Designing a Minibinder for a Sporocytophaga DUF7793 Protein

A methionine juts from a helix of the target, a DUF7793 domain-containing protein from Sporocytophaga, at one end of a largely greasy patch edged with polar residues. Our starting binder, 76 residues long, lays two of its three helices across that patch. Every structure and outcome here is computed, with no experiment behind it.

Target sequence: MEIIFEDQHIQLWFEDEILHAHYKSDAIITLSVAKEILKNRLELQKGKTFPAIVTLPHELRVFKPQAWRFFSEDGYEGLSKIAIVTNSDMKRSLANMYFVLNPPAKPTRLFTNNTNAKQWILNG

Starting binder: QEEEEEEDEQVVKVIVKMMKIFLSLLKAMEKGDEDDEEVEKDLEELQAAFEILKKNAPKKVVQNVLDFIFEKFMSQ

Here is the predicted structure of the unmutated complex.
């Protein structure tokens, strides 16, 4: 693993042509932070499109709903499909409710482990 | 008018039910009991209530309820 971007909220890296986004437990993800994350991600992608695995920590300090909606709408730019990994059934259920109300712009699925997420990304 | 008032009452009752379930889930999360069978049942009930709310309330109302629940669950 070679991290190509890191700040106080997130780590980004590429592995096997997959973009990985790992949110940190102390992250405070507001709409403005989400827009900055998108800007940095697109610069790192250099005009290429990748599938993504997004990992949410068990405990997350703040993830504002406006940021979540932004990522499910305009924030999909540069991504072909998204696997979201969370080990919390509560967070998974809430995310599914959000996706029903705010359908993702790209194929998006939730998983409880990275192995199943990677399998879906590579095979589906 | 009476039908409209009954729909509003149904929506309010569903929101109250969702909030009661949500508070139970929040309490379980604070205790670290997230894997317990009662939590799984509560999540199923919350999902069912959400479907009723989505069907019977304006999207903005549903969005506001979800925004509130989401923010509280995601904040420590």
């Amino acid at each position: 693993m070679e991290i190509i971007f890191e700040d106080q909220h997130i780590q980004l890296w590429f592995e096997d042509e997959i973009l990985h986004a790992h949110y940190k437990s102390d992250a405070i993800i507001t709409l403005s932070v989400a827009k900055e994350i998108l800007k940095n991600r697109l610069e790192l992608q250099k005009g290429k499109t990748f599938p993504a695995i997004v990992t949410l920590p068990h405990e997350l300090r703040v993830f504002k709903p406006q940021a979540w909606r932004f990522f499910s709408e305009d924030g999909y730019e540069g991504l072909s499909k998204i696997a979201i990994v969370t080990n919390s059934d509560m967070k998974r259920s809430l995310a599914n409710m959000y996706f029903v109300l705010n359908p993702p712009a790209k194929p998006t699925r939730l998983f409880t482990n990275n192995t199943n997420a990677k399998q879906w990304i590579l095979n589906g | 008018q009476e039908e409209e008032e009954e729909e509003d009452e149904q929506v309010v009752k569903v929101i109250v039910k969702m909030m009661k379930i949500f508070l139970s889930l929040l309490k379980a999360m604070e205790k670290g009991d997230e894997d317990d069978e009662e939590v799984e049942k509560d999540l199923e009930e919350l999902q069912a209530a959400f479907e009723i709310l989505k069907k019977n309330a304006p999207k903005k109302v549903v969005q506001n309820v979800l925004d509130f629940i989401f923010e509280k669950f995601m904040s420590q």

Each step makes one or more swaps in the template, the best binder so far, and is compared with it.

Step 1. Would skipping Q63M mean missing a better binder? Prediction: yes, it binds better, and it becomes the template. On binder helix 3, glutamine touches target L101 and hydrogen-bonds to N102. Methionine gives up that bond but lies against target R69, Y98 and L101, suggesting that a long, flexible, nonpolar chain suits this spot.

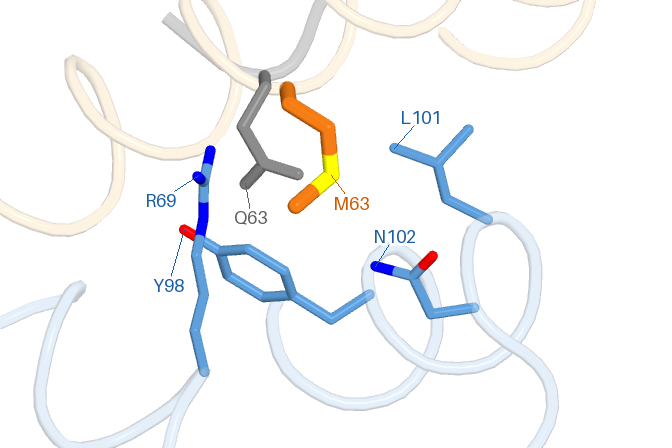
Q63M beside target R69, Y98, L101 and N102, with the old side chain gray, the new one orange and target residues blue. Here and below, any dashes link polar atoms that lie close in one sampled model; a bond that most other predictions lack is treated as absent in the text.

Step 2. What does L43A+F50V+V62E+Q76E do to predicted affinity? Prediction: it reduces it sharply, and the template stays. The variant has no reliable modelled placement. In the template, binder L43 meets target D89 and M90, F50 covers target M97 and V100, and V62 touches target L101. Shrinking two nonpolar side chains and charging a third plausibly undermines the interface, though no single swap can be blamed.

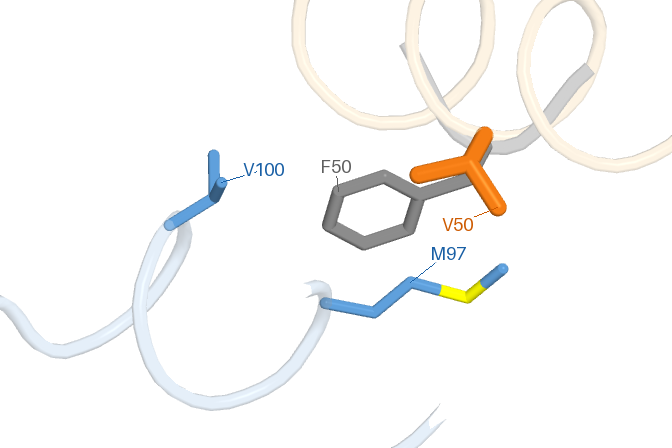
F50V near target M97 and V100, with the variant laid onto the earlier design's pose.

Step 3. Imagine a binder differing only by F73E. How does it compare? Prediction: lower affinity, so we leave it behind. The phenylalanine on helix 3 rests against target M90, K91 and L94. Glutamate keeps M90 and L94 but loses K91, and a charge probably sits poorly between those two greasy neighbours.

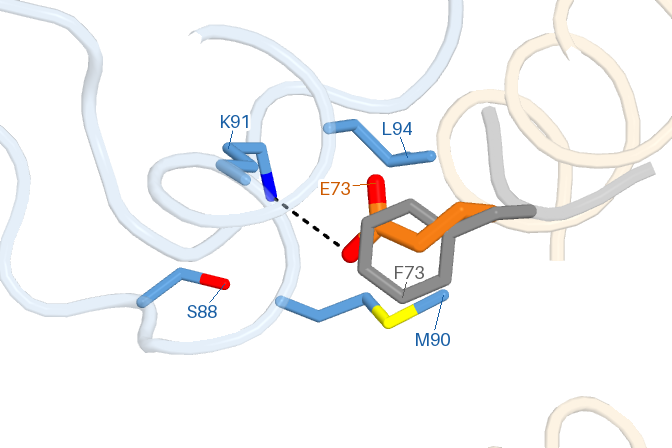
F73E among target S88, M90, K91 and L94.

Step 4. Can we pass over Q76W without missing a gain? Prediction: yes, binding declines steeply. Both versions of the binder's last residue only graze target R61, while binder M74 loses touch with target L60 and R61. The bulky ring may disturb this end of the binder, but the contacts hardly explain so large a drop.

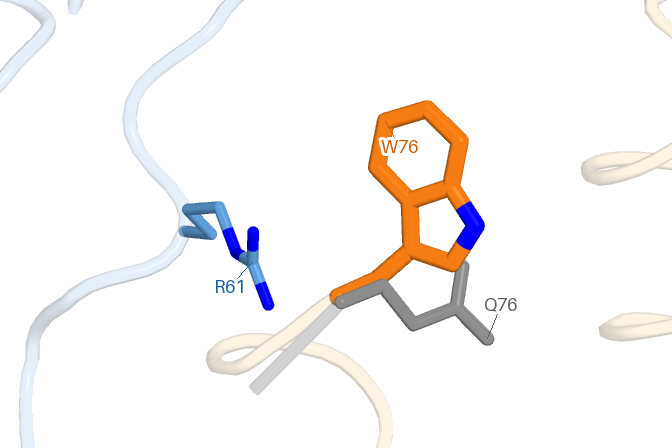
Q76W near target R61.

Step 5. What happens to affinity with F22E+F50L+K59A+F73E? Prediction: it falls a long way, and the template stands. The binder shifts position. Its residue 22, on helix 1, leaves target M90 and hydrogen-bonds to S93 and N96. Binder L50 loses target M97, A59 loses target L101 and N102, and E73 retains only target M90. The new polar bonds apparently cannot repay the lost packing.

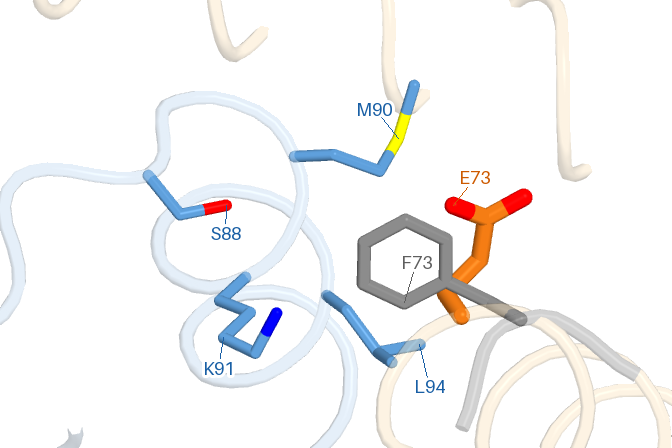
F73E with target S88, M90, K91 and L94.

Step 6. Suppose the only difference is D67M+F73Y. Where does affinity land? Prediction: higher, giving a new template. On helix 3, aspartate 67 forms a salt bridge with target R69 and hydrogen bonds with Y98; methionine simply nestles against target P65 and Y98. Binder Y73 keeps a ring on target M90 and L94 and adds a hydrogen bond to S88. Either swap could be responsible.

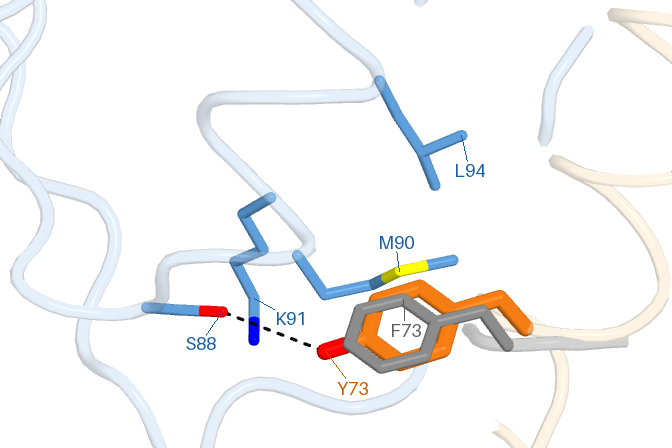
F73Y beside target S88, M90, K91 and L94.

Step 7. Would dropping K54R+E71D cost us a better binder? Prediction: yes, the pair binds better and is carried forward. Binder residue 54, on helix 2, still leans on target V100 and L101, and residue 71, on helix 3, still touches target P65. Both keep their charge. Binder M29 gains contact with target M90, but the contacts offer little further explanation.

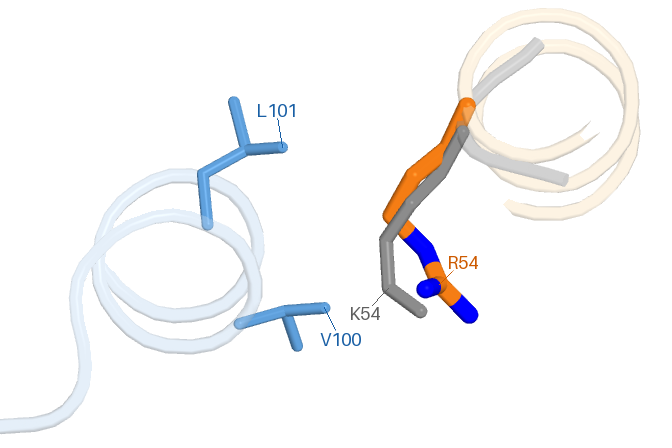
K54R next to target V100 and L101.

Step 8. What does E40R do to affinity? Prediction: it leaves it about the same, and the template stays. Neither side chain at this helix 2 position holds a steady contact with the target, which may be why reversing the charge matters so little.

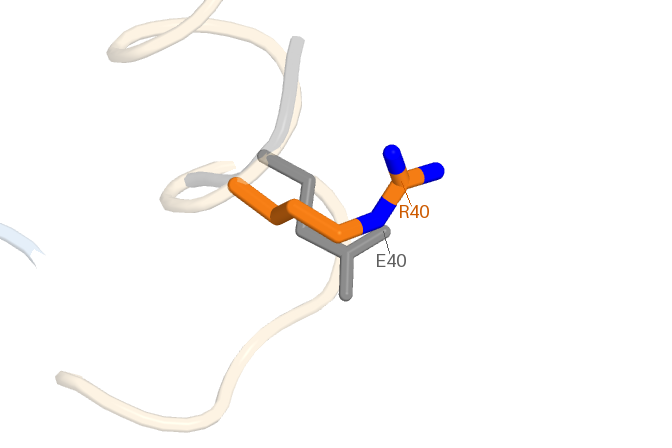
E40R, with no target residue close enough to draw.

Step 9. Picture the template with just Q76N. How does it fare? Prediction: comparable affinity, so the swap is not kept. The shorter amide brushes target R61 and V62 just as glutamine does, and binder M29 slips off target M90 at no evident cost.

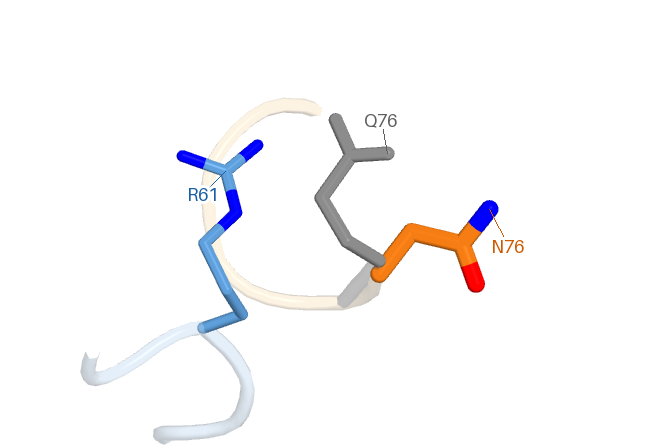
Q76N near target R61.

Step 10. Would leaving out Q47E mean missing an improvement? Prediction: no, it binds about the same, and the template is unchanged. On helix 2, glutamate keeps glutamine's contact with target M97 and adds a hydrogen bond to S93. An exposed bond like this may be worth little more than the bonds to water it replaces.

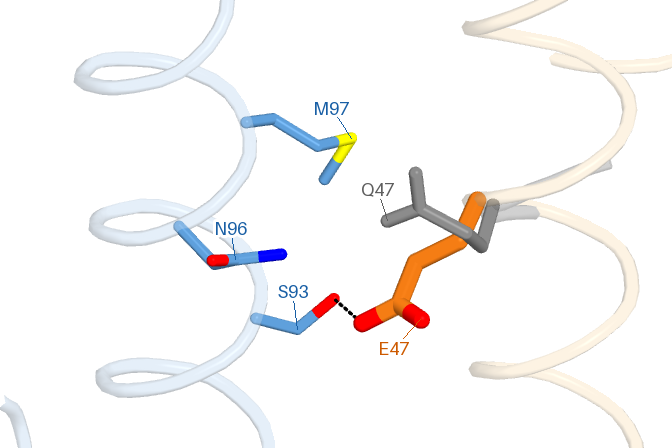
Q47E beside target S93, N96 and M97.

Step 11. How does F22M+L43Y+Q47N+R54M affect affinity? Prediction: it reduces it greatly, and we keep the template. Binder Y43 holds leucine's contacts and adds a hydrogen bond to the backbone of target M90. However, binder M22 loses target M90, N47 scarcely reaches target M97, and M54 loses target V100. Thinner coverage of the patch is a likely cause, though the swaps cannot be separated.

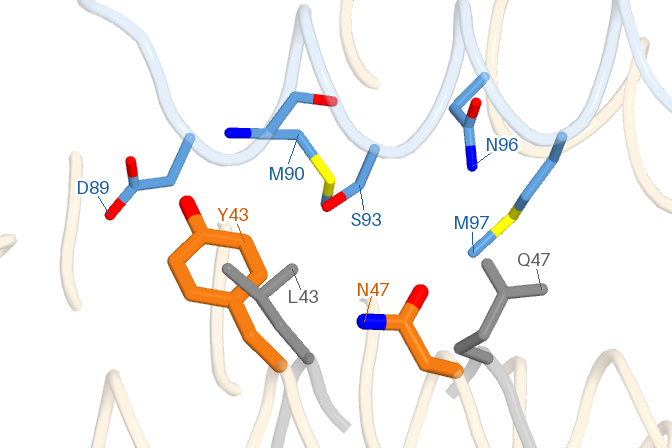
L43Y and Q47N with target D89, M90, S93, N96 and M97.

Step 12. Imagine the template carrying V39E+E40R+Q47E+Y73L. How does it compare? Prediction: higher affinity, and all four swaps enter the template. Binder R40 now forms a salt bridge with target D89, although binder E39 brings a like charge near that aspartate. Binder E47 hydrogen-bonds to target S93 and N96. Binder L73 gives up target S88 and K91 but stays on M90 and L94, and binder D71 gains a salt bridge with target K64. Since E40R and Q47E each change little alone, the gain may come from the other swaps or from the combination.

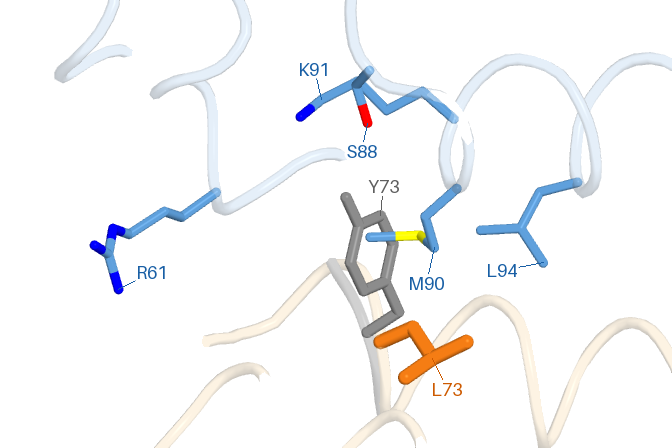
Y73L among target R61, S88, M90, K91 and L94.

Step 13. Is a better binder lost if we skip V62T? Prediction: no, binding is roughly unchanged, so valine stays. Threonine has a similar branched shape, and from helix 3 it touches target L101 just as valine does.

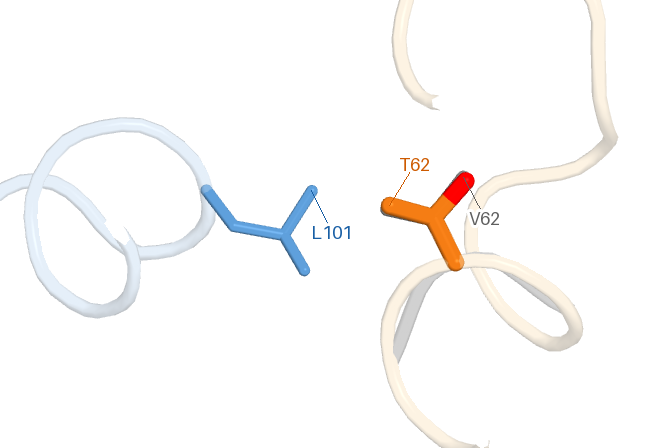
V62T against target L101.

Step 14. What does V62L+M63V do to affinity? Prediction: it lowers it heavily, and the pair is discarded. Binder L62 still meets target L101, but V63 keeps only L101, losing methionine's contacts with target Y98 and N102. Lost reach would fit step 1, though the larger leucine could also contribute.

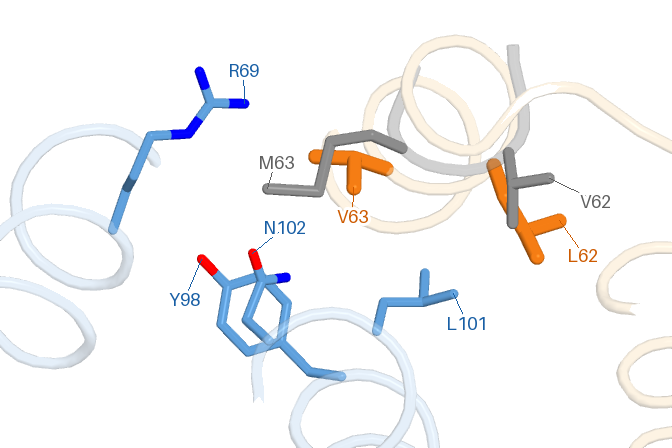
V62L and M63V near target R69, Y98, L101 and N102.

Step 15. Consider a version differing only by L23A. Where does it stand? Prediction: far lower affinity, so leucine remains. This helix 1 position has no steady target contact in either form, yet binder M63 loses target N102, and binder D71 loses target K64 and P65. The leucine may support the fold that holds helix 3 in place.

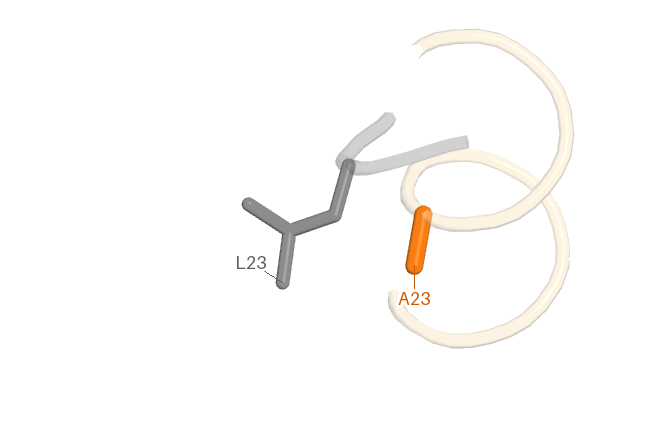
L23A, with no target residue near enough to draw.

Step 16. Would setting aside V62T+Q76N forfeit a gain? Prediction: no, it binds about the same, as each swap does alone, and the template stays. Binder T62 keeps target L101, and N76 still skims target R61. Elsewhere, binder E34 gains a salt bridge with target R61 while binder M63 loses target N102.

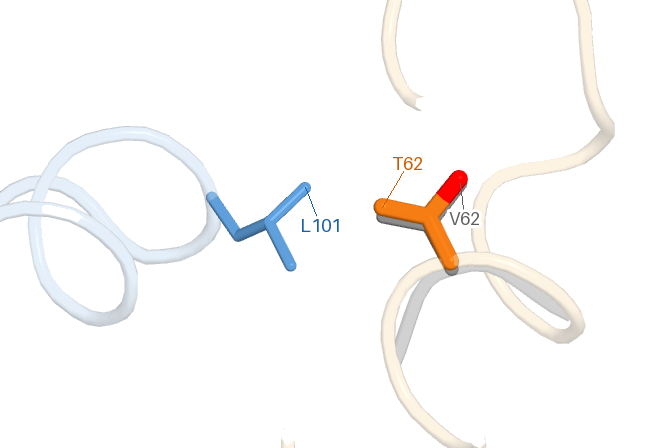
V62T beside target L101.

The best design is the template from step 12, predicted to bind far better than the start, with a confidently modelled interface. Relative to the start, it carries V39E+E40R+Q47E+K54R+Q63M+D67M+E71D+F73L.

Final binder: QEEEEEEDEQVVKVIVKMMKIFLSLLKAMEKGDEDDEEERKDLEELEAAFEILRKNAPKKVVMNVLMFIFDKLMSQ

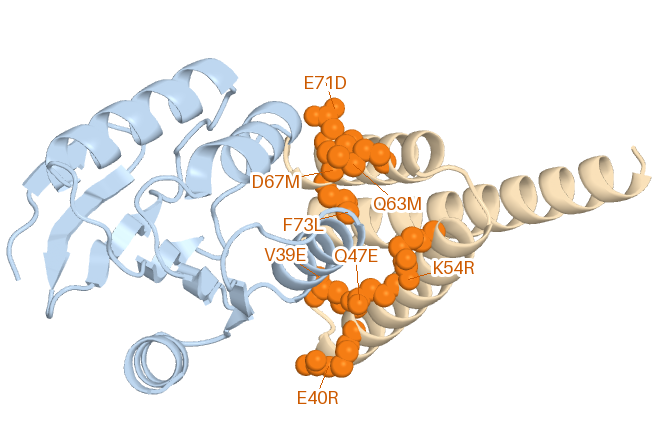
The final complex, with the target pale blue, the binder pale orange and side chains that differ from the start as orange spheres.

What does this target want? The predictions favor nonpolar coverage of its M90, L94, M97, Y98, V100 and L101. Binder L43, L46 and F50 supply this from helix 2. Helix 3 contributes L66, F70 and M74, long methionines at 63 and 67 against target Y98, an uncharged ring or leucine at 73, and a small branched residue at 62. At the rim, the favored design pairs binder R40 with target D89, binder E47 with target S93 and N96, and binder D71 with target K64, though none of these pairings is shown to help alone.

The predictions argue against glutamate at binder position 73, tryptophan at 76 and alanine in place of L23. Less certainly, because those swaps come in groups, they also discourage shrinking binder L43, F50 or M63.